The target was a bacterial phytanoyl-CoA dioxygenase.

Target sequence: MVTLNNQNLQTSFDRDGYISISPLFSVEKVEEIKNELIRYIKEVAPNVPDHHIFYENKDDKTSIKQLQQMFTYDDYFKELIEKSPIREVAEIVLREKAEPKNLQFFNKPPGIGKPTPPHQDGYYFMLKKHNAVTCWLALEKVDEENGCIHYVKGSHKSEYRPHGRSNVLGFSQGITDFGNEEDKKNTVSFPGEPGTFLIHNAKTIHWAEGNKSQTRTRKALGFIYYGESAEINQEAHDAYQEKLRKEMKEKNLI

Starting minibinder sequence: SVKELAKTFGSKDEVKSFMKELMYEYGDSDNAFPMMDFMVELAFAFDENGNSGKEELLIFAFSEI

This is the structural model for those sequences.
Amino acid sequence: MVTLNNQNLQTSFDRDGYISISPLFSVEKVEEIKNELIRYIKEVAPNVPDHHIFYENKDDKTSIKQLQQMFTYDDYFKELIEKSPIREVAEIVLREKAEPKNLQFFNKPPGIGKPTPPHQDGYYFMLKKHNAVTCWLALEKVDEENGCIHYVKGSHKSEYRPHGRSNVLGFSQGITDFGNEEDKKNTVSFPGEPGTFLIHNAKTIHWAEGNKSQTRTRKALGFIYYGESAEINQEAHDAYQEKLRKEMKEKNLI
Amino acid sequence: SVKELAKTFGSKDEVKSFMKELMYEYGDSDNAFPMMDFMVELAFAFDENGNSGKEELLIFAFSEI
């Protein structure tokens, strides 16, 4: 990589809390990744521990919502997270060696794929430096109908927002005070073709609509990297415990 | 207590299985159960019992897009 390209990526990431690189991979490479995902679901997933497979409807095995830790069960995905341009971009914006932490498949099935409410990954990661990034790779065309990603520009520069139960079904958690004028003004959407590549800071507010298409899926891979210097912030844990105590007291539970 | 419950798990995989069941049971409910707070406490308690994996459990429970 030439030094000027890295500085441009770093400048944009620091300013906005995200960057978009389209293309990061050739069309052929994206199709290869999609075919390898199909193979993983058919041949690998049946033997993956149950806790690393999530369904939108657990009575419907075709309703896969998420796969986790794909790189621990498959050599192709291990190479993808460890030895590809994805890790290189993560290291550029983190400015340190990036350690792979998760490789996930995110799916919004036609008609039943639920929204991903506005949230910040790092709220629960509790890192001292917030030095984690999430990469997102669209395997199909994404748009407002099938659940493309939205970011709140510059949101990584502010304190974490309060998070709590979202009214979105399933495993989502969301910012409870989302939707003010600044949130709306600064929201940017990222529709695109297969191979749309996004990366965001742990503090960046992001969300996606549900899949309203009756025929199209929304399939994406997610890659979580921590900077090698990452460490859990004990003070954040203590503050979290104090928040919980206050909430229970305010609800007359204690 | 969460600390006592954490001692009953022999591995982080067992903790993840328990967390997944909680997510299915309480994930879209309006009831007062503080599931997310409970899972954070469980991850920390499991680690405090001399087990590794707090970081991975937090990533497991709270990563979604």

All structures and binding outcomes described here came from computational prediction, and none was measured.

## Variant 1

With glutamate in place of Asp30, tryptophan in place of Phe44 and lysine in place of Leu58, the binder was predicted to fall far below the parent sequence, here the starting design. No reliable binding mode emerged. Binder Phe44 had rested against the target's Met126, Ile232 and His237, while Leu58 grazed a largely nonpolar patch nearby. Extra bulk or a new charge could have been unwelcome there.

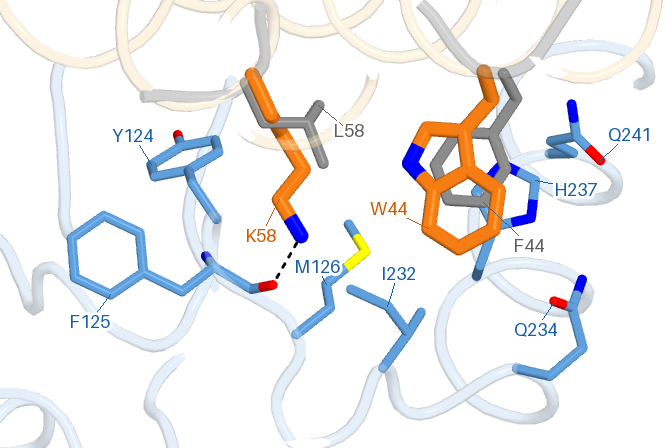
Tryptophan in place of Phe44 and lysine in place of Leu58 near target Phe125, Met126 and Ile232, with old side chains gray, new ones orange and target residues blue. Here and below, any dashes link polar atoms that lie close in one sampled model; only those that persist from model to model count as bonds in the text.

## Variant 2

For valine in place of Lys20 and glutamine in place of Asp30, the predicted change in binding was negligible, and the parent stayed. Valine gave up the lysine's salt bridge to target Asp50 and its hydrogen bonds to the target backbone, but still touched the target's His51 and Phe54. Those polar links seemed dispensable, as did Asp30's faint contact with target Arg165.

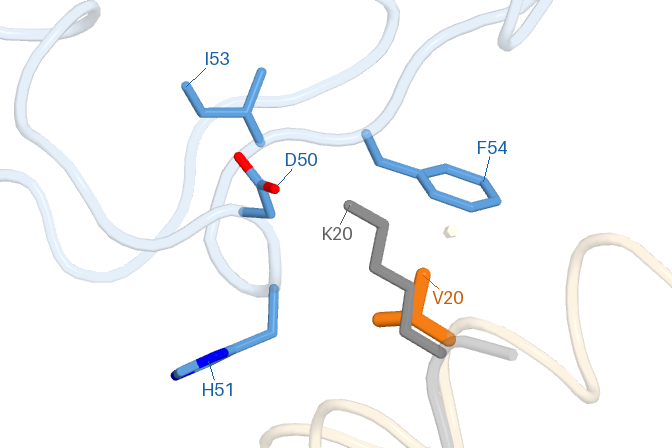
Valine in place of Lys20, beside target Asp50, His51, Ile53 and Phe54.

## Variant 3

In terms of predicted binding, isoleucine in place of Asp28 with leucine in place of Phe44 was a large step backward. The binder found no dependable placement. Asp28 had only brushed target Gly170, so losing the well-seated ring at 44 was the likelier cause.

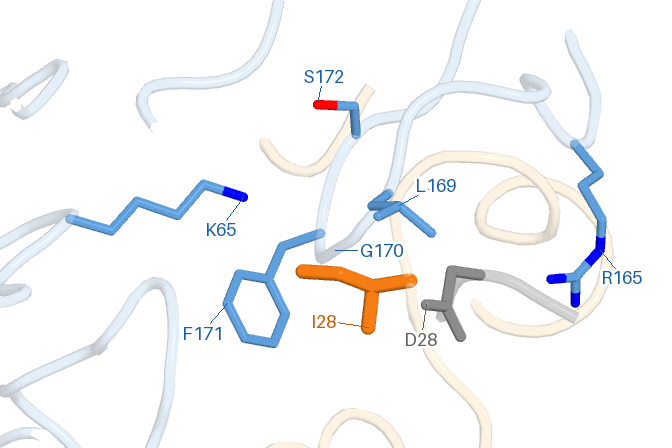
Isoleucine in place of Asp28, overlaid on the parent's pose near target Gly170 and Phe171.

## Variant 4

Carrying leucine in place of Lys16 and histidine in place of both Glu41 and Phe44, the binder was expected to underperform the parent badly. Its position became uncertain. Leucine could not repeat Lys16's hydrogen bond to target His52, and histidine offered the target's Met126 and Ile232 a smaller, more polar ring than Phe44 had.

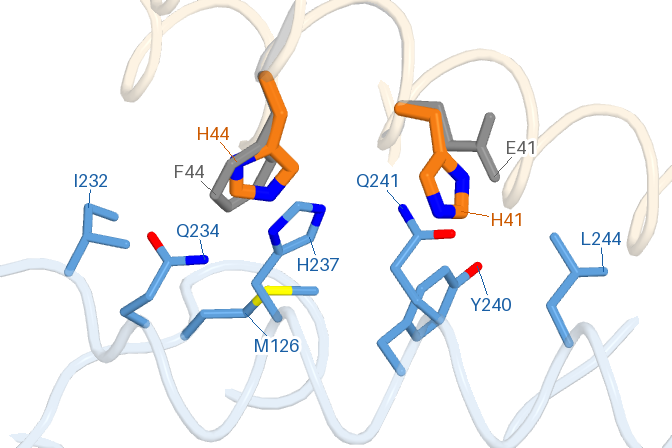
Histidine in place of Glu41 and Phe44, overlaid on the parent's pose near target Met126, Ile232, His237 and Gln241.

## Variant 5

Phenylalanine in place of both Tyr24 and Leu58, with arginine in place of Met36, brought a large drop in predicted binding. No trustworthy complex remained to inspect. The mutations removed the hydroxyl through which Tyr24 could bond to the backbone of target Tyr55, and put a charge where Met36 had lain against the target's Tyr124 and Gln173. Either might have hurt.

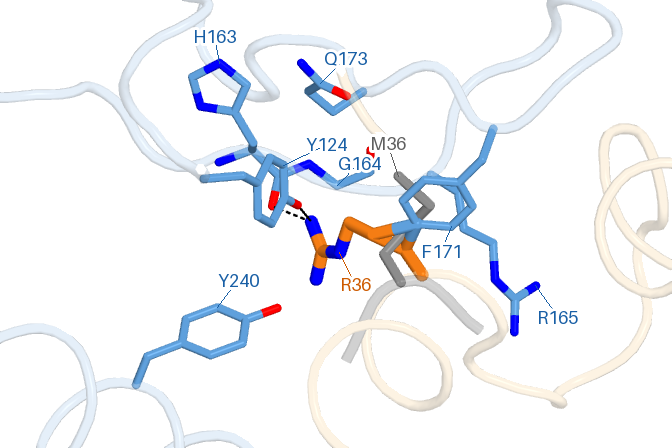
Arginine in place of Met36, near target Tyr124, Arg165 and Gln173.

## Variant 6

Alanine in place of Lys20, phenylalanine in place of Tyr24 and leucine in place of Ser29 amounted to a major predicted setback. Again the model could not settle the binder. The Tyr24 hydroxyl was gone, and alanine probably covered less of the target's His51 and Phe54 than lysine or valine had.

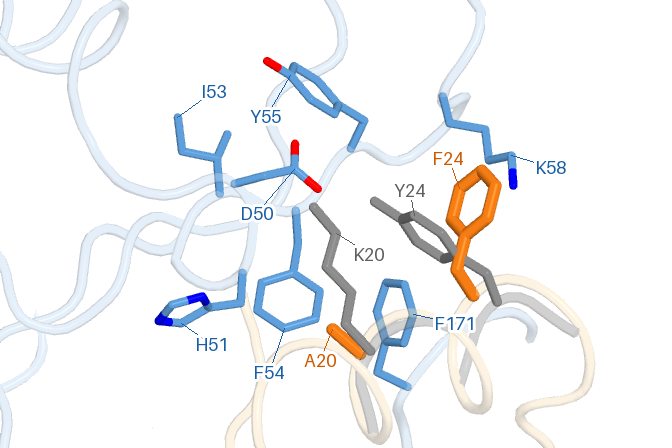
Phenylalanine in place of Tyr24 and alanine in place of Lys20, overlaid on the parent's pose near target His51, Phe54 and Tyr55.

## Variant 7

With serine in place of both Thr8 and Phe33, the binder was predicted to outbind the parent by a wide margin, and this became the new parent sequence. Position 8 stayed off the interface. Phe33 had made no lasting contact, whereas Ser33 nestled against the target's Gly164 and Arg165, suggesting that a small side chain let the third helix seat better. Binder Glu41 gained hydrogen bonds to the target's His237 and Gln241, although binder Ser29 lost its bond to Arg165.

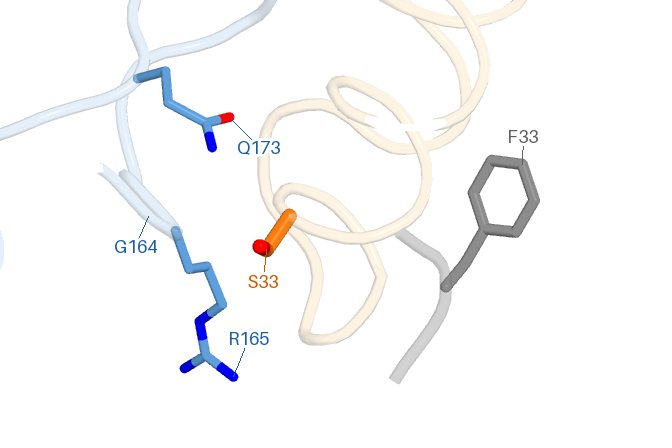
Serine in place of Phe33 near target Gly164 and Arg165, with the old binder overlaid on the new pose.

## Variant 8

The computed effect of methionine in place of Lys16 and aspartate in place of Glu41 was a decrease in binding. Methionine still touched target His51 but lost the hydrogen bond to His52. Aspartate, one carbon shorter than glutamate, apparently could not reach far enough to bond with the target's His237 and Gln241.

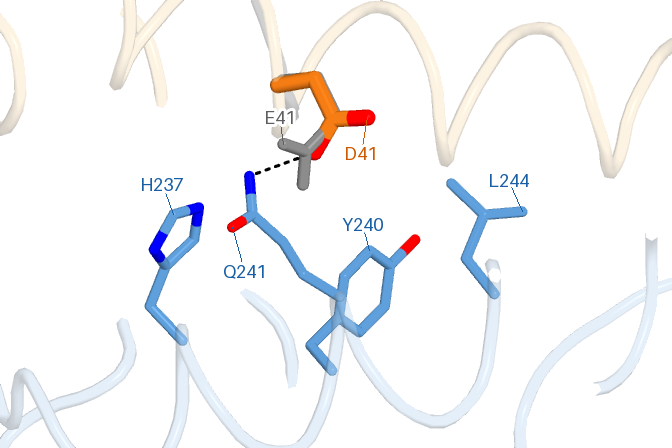
Aspartate in place of Glu41, facing target His237 and Gln241.

## Variant 9

For predicted binding, lysine in place of Gly10, glutamate in place of Pro34 and arginine in place of Glu64 together made an improvement, and all were carried forward. Lys10 made no lasting contact. Glu34 formed salt bridges with the target's Arg165 and Lys251, where proline had offered nothing. Arg64 kept its backbone bond to target His119, leaned against that residue and added a hydrogen bond to target Gln173. Both new sets of contacts plausibly helped.

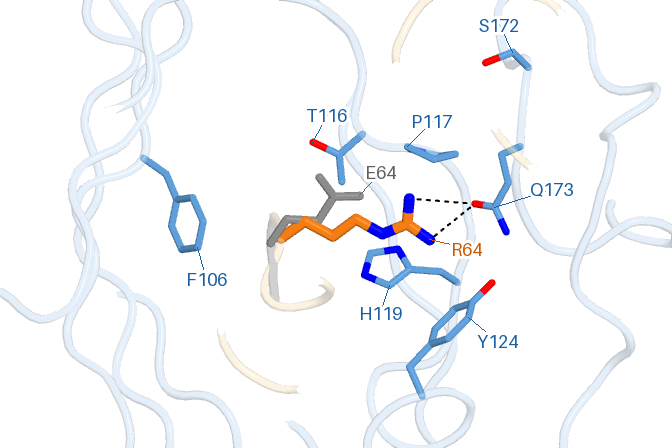
Arginine in place of Glu64, near target His119 and Gln173.

## Variant 10

With valine in place of both Ala32 and Asp37, the binder was expected to trail the new parent by far. Val32 reached the target's Arg165 and Gln173, but binder Ser33 came away from Gly164 and Arg165, perhaps crowded out. Val37 lost the aspartate's hydrogen bond to target Tyr240, and removing a negative charge near target Glu247 did not compensate.

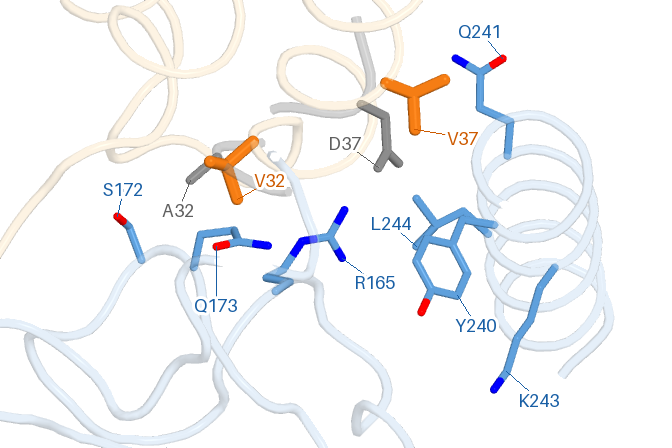
Valine in place of Asp37 and Ala32, near target Arg165, Gln173, Tyr240 and Leu244.

## Variant 11

Phenylalanine in place of Asp37, asparagine in place of Glu41 and aspartate in place of Glu55 produced a steep predicted decrease. Phe37 lay against the target's Leu244 and Met248 but lost Tyr240. Asn41 held target Gln241 and let go of His237. Asp55 kept the salt bridge to target Lys101 without the glutamate's packing against it and Tyr226. Added nonpolar surface appeared a poor trade for reach and hydrogen bonding.

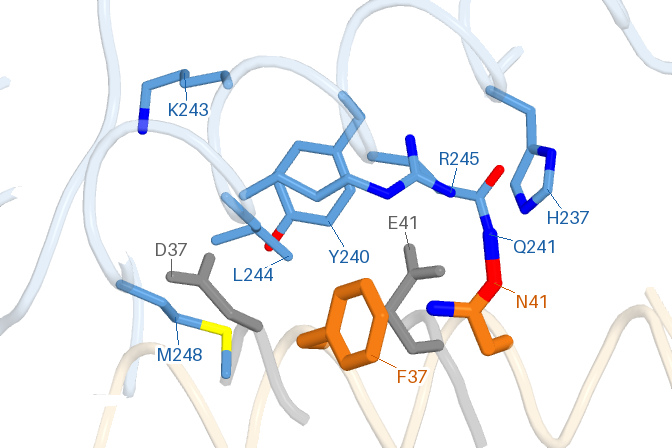
Phenylalanine in place of Asp37 and asparagine in place of Glu41, near target His237, Tyr240, Gln241 and Leu244.

## Variant 12

Isoleucine in place of Met23 with leucine in place of Ile59 was a step backward in modelled binding. Position 23 still met target Phe54. Leu59 kept the target's Lys101 and Phe125 but exchanged Asn102 and Tyr226 for Ile224, and binder Phe44 slipped off target Ile232. This site may distinguish even between isomeric side chains.

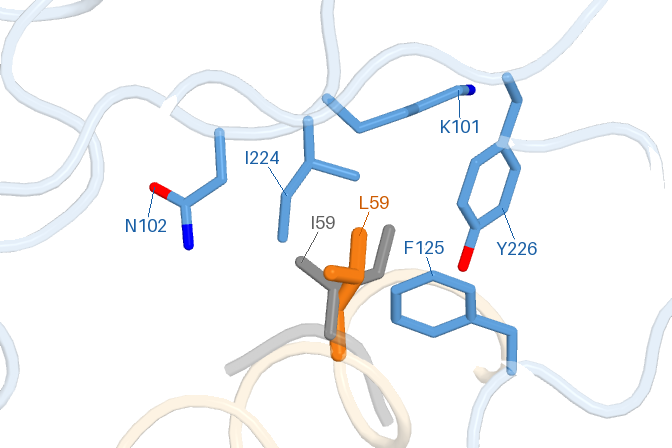
Leucine in place of Ile59, among target Lys101, Phe125, Ile224 and Tyr226.

## Variant 13

Given serine in place of Asn31, valine in place of Ala32 and glutamine in place of Glu41, the binder was predicted to underperform the parent. Position 31 remained peripheral. Gln41 lost the hydrogen bonds to the target's His237 and Gln241, hinting that charge mattered as well as length. Val32 again pressed on target Arg165, which parted from binder Ser33 and Glu34.

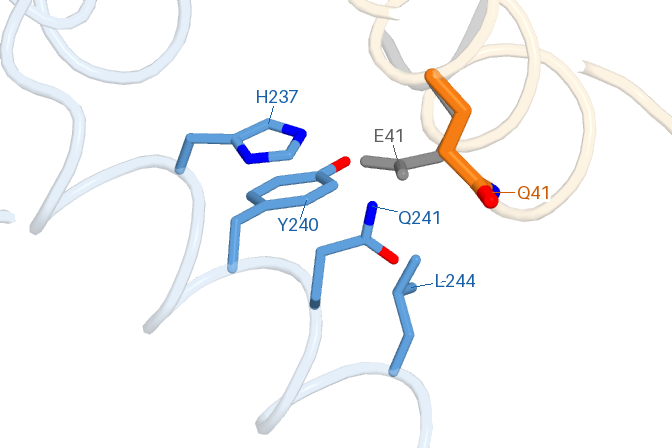
Glutamine in place of Glu41, near target His237, Gln241 and Leu244.

## Variant 14

The predicted change for leucine in place of Met36 and isoleucine in place of Val40 was a decrease. Both kept their partners, including target Tyr124, so the local contacts explained little. Farther away, binder Phe60 and Arg64 lost backbone bonds to the target's Gln68 and His119, respectively, possibly through a small repositioning.

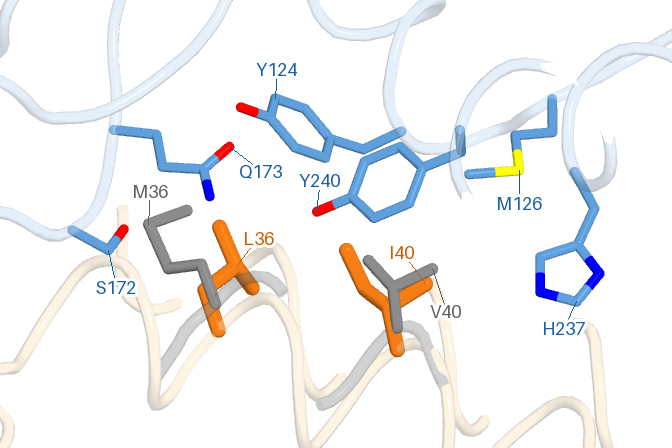
Isoleucine in place of Val40 and leucine in place of Met36, near target Tyr124, Gln173 and Tyr240.

## Variant 15

Tryptophan in place of Asp28, with leucine in place of both Phe44 and Phe62, was a large step down in predicted binding. Trp28 spread onto the target's Gly170 and Phe171 but forfeited a salt bridge to Lys114. Leu44 fell short of target Ile232, and binder Glu41 lost its hydrogen bonds. Leu62 touched more target residues than the ring had, without rescuing the variant.

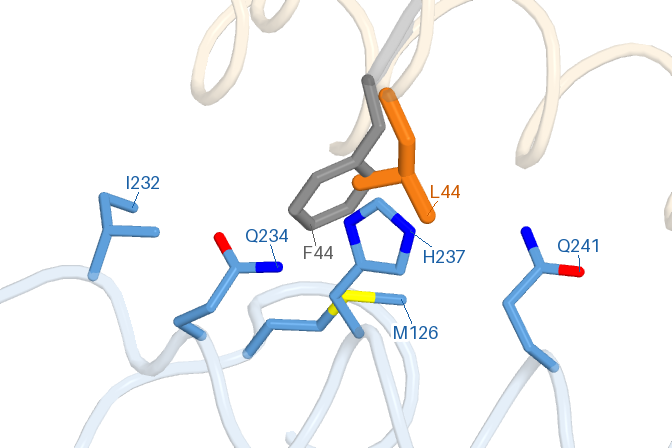
Leucine in place of Phe44, near target Met126, Ile232 and His237.

## Variant 16

With leucine in place of Tyr24 and histidine in place of Leu58, the binder was expected to fare far worse than the parent. Leu24 abandoned the target's Tyr55 and Lys58 altogether. His58 bonded to the backbone of target Tyr124, but neighbouring binder Ile59 lost target Phe125, so either mutation could have been responsible.

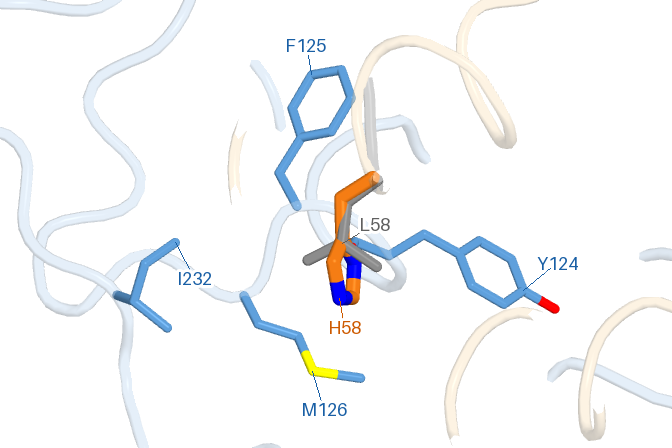
Histidine in place of Leu58, near target Tyr124, Phe125 and Ile232.

## Variant 17

Methionine in place of Lys20, glutamate in place of Asn31 and tyrosine in place of Ile59 gave a sharp fall in computed binding. Met20 kept much the same contacts as the tolerated valine, and Glu31 engaged nothing steadily. Tyr59 hydrogen-bonded to target Asn102 but left Lys101 and Tyr226. The whole binder shifted, probably to accommodate the ring, and its Met36 lost target Tyr124.

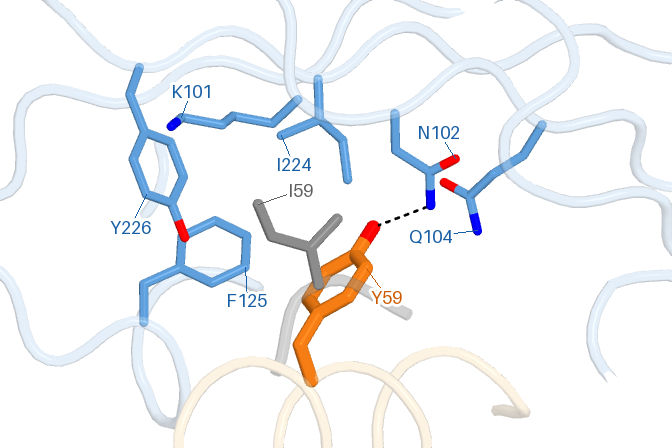
Tyrosine in place of Ile59, near target Lys101, Asn102, Phe125 and Tyr226.

## Variant 18

In predicted binding, threonine in place of Ser17, tyrosine in place of Ile59 and tryptophan in place of Phe62 ranked far behind the parent. Thr17, like serine, merely skimmed target His51, while Trp62 gained the target's Met126 and Tyr240. Tyr59 again lost target Lys101 and Tyr226, and the binder again moved, strengthening the suspicion that this ring was too large.

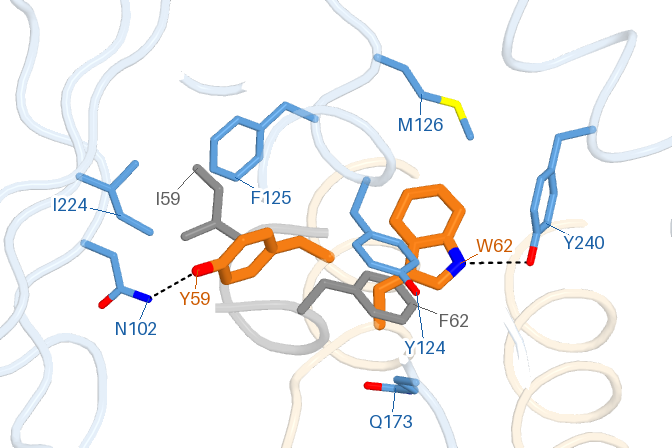
Tyrosine in place of Ile59 and tryptophan in place of Phe62, near target Tyr124, Phe125, Ile224 and Tyr240.

## The final design and the target's preferences

Variant 9 was the best overall, with a confidently modelled interface and far better predicted binding than the start. It carried Ser8, Lys10, Ser33, Glu34 and Arg64.

Final sequence: SVKELAKSFKSKDEVKSFMKELMYEYGDSDNASEMMDFMVELAFAFDENGNSGKEELLIFAFSRI

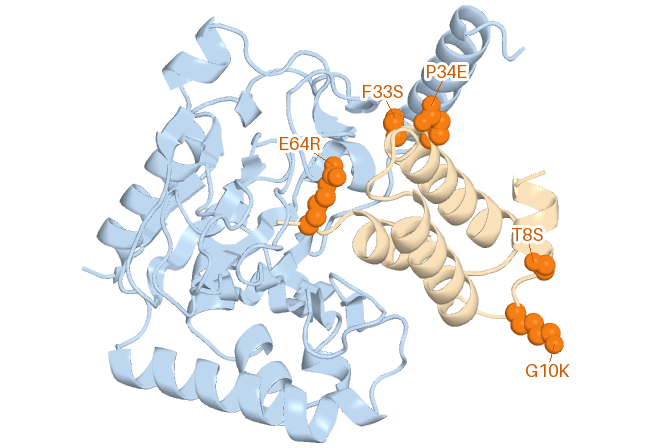
The final complex, with the target pale blue, the binder pale orange and side chains that differ from the start as orange spheres.

Mutations always came in groups, so preferences at single positions remained inferences. The predictions favored a closely fitted hydrophobic centre: binder Phe44 against target Met126, Ile232 and His237, binder Ile59 against target Phe125 and Tyr226, and binder Met36, Val40 and Phe62 around target Tyr124, with leucine retained at 58. Binder Phe60, against target His51 and Phe54, and Ile65, against target Phe106 and Trp136, also carried the interface but were never varied.

Around that centre, the predictions favored polar side chains of the right reach: binder Tyr24 for the backbone of target Tyr55, Asp37 for target Tyr240, Glu41 for target His237 and Gln241, and Arg64 for target His119 and Gln173. Near target Arg165 they favored small binder residues at 32 and 33, followed by an acid at 34, while position 20 tolerated valine. They argued against replacing Phe44, putting an aromatic ring at 59, shortening or neutralizing Glu41, and trading the hydrogen bonds at 24 and 37 for nonpolar surface.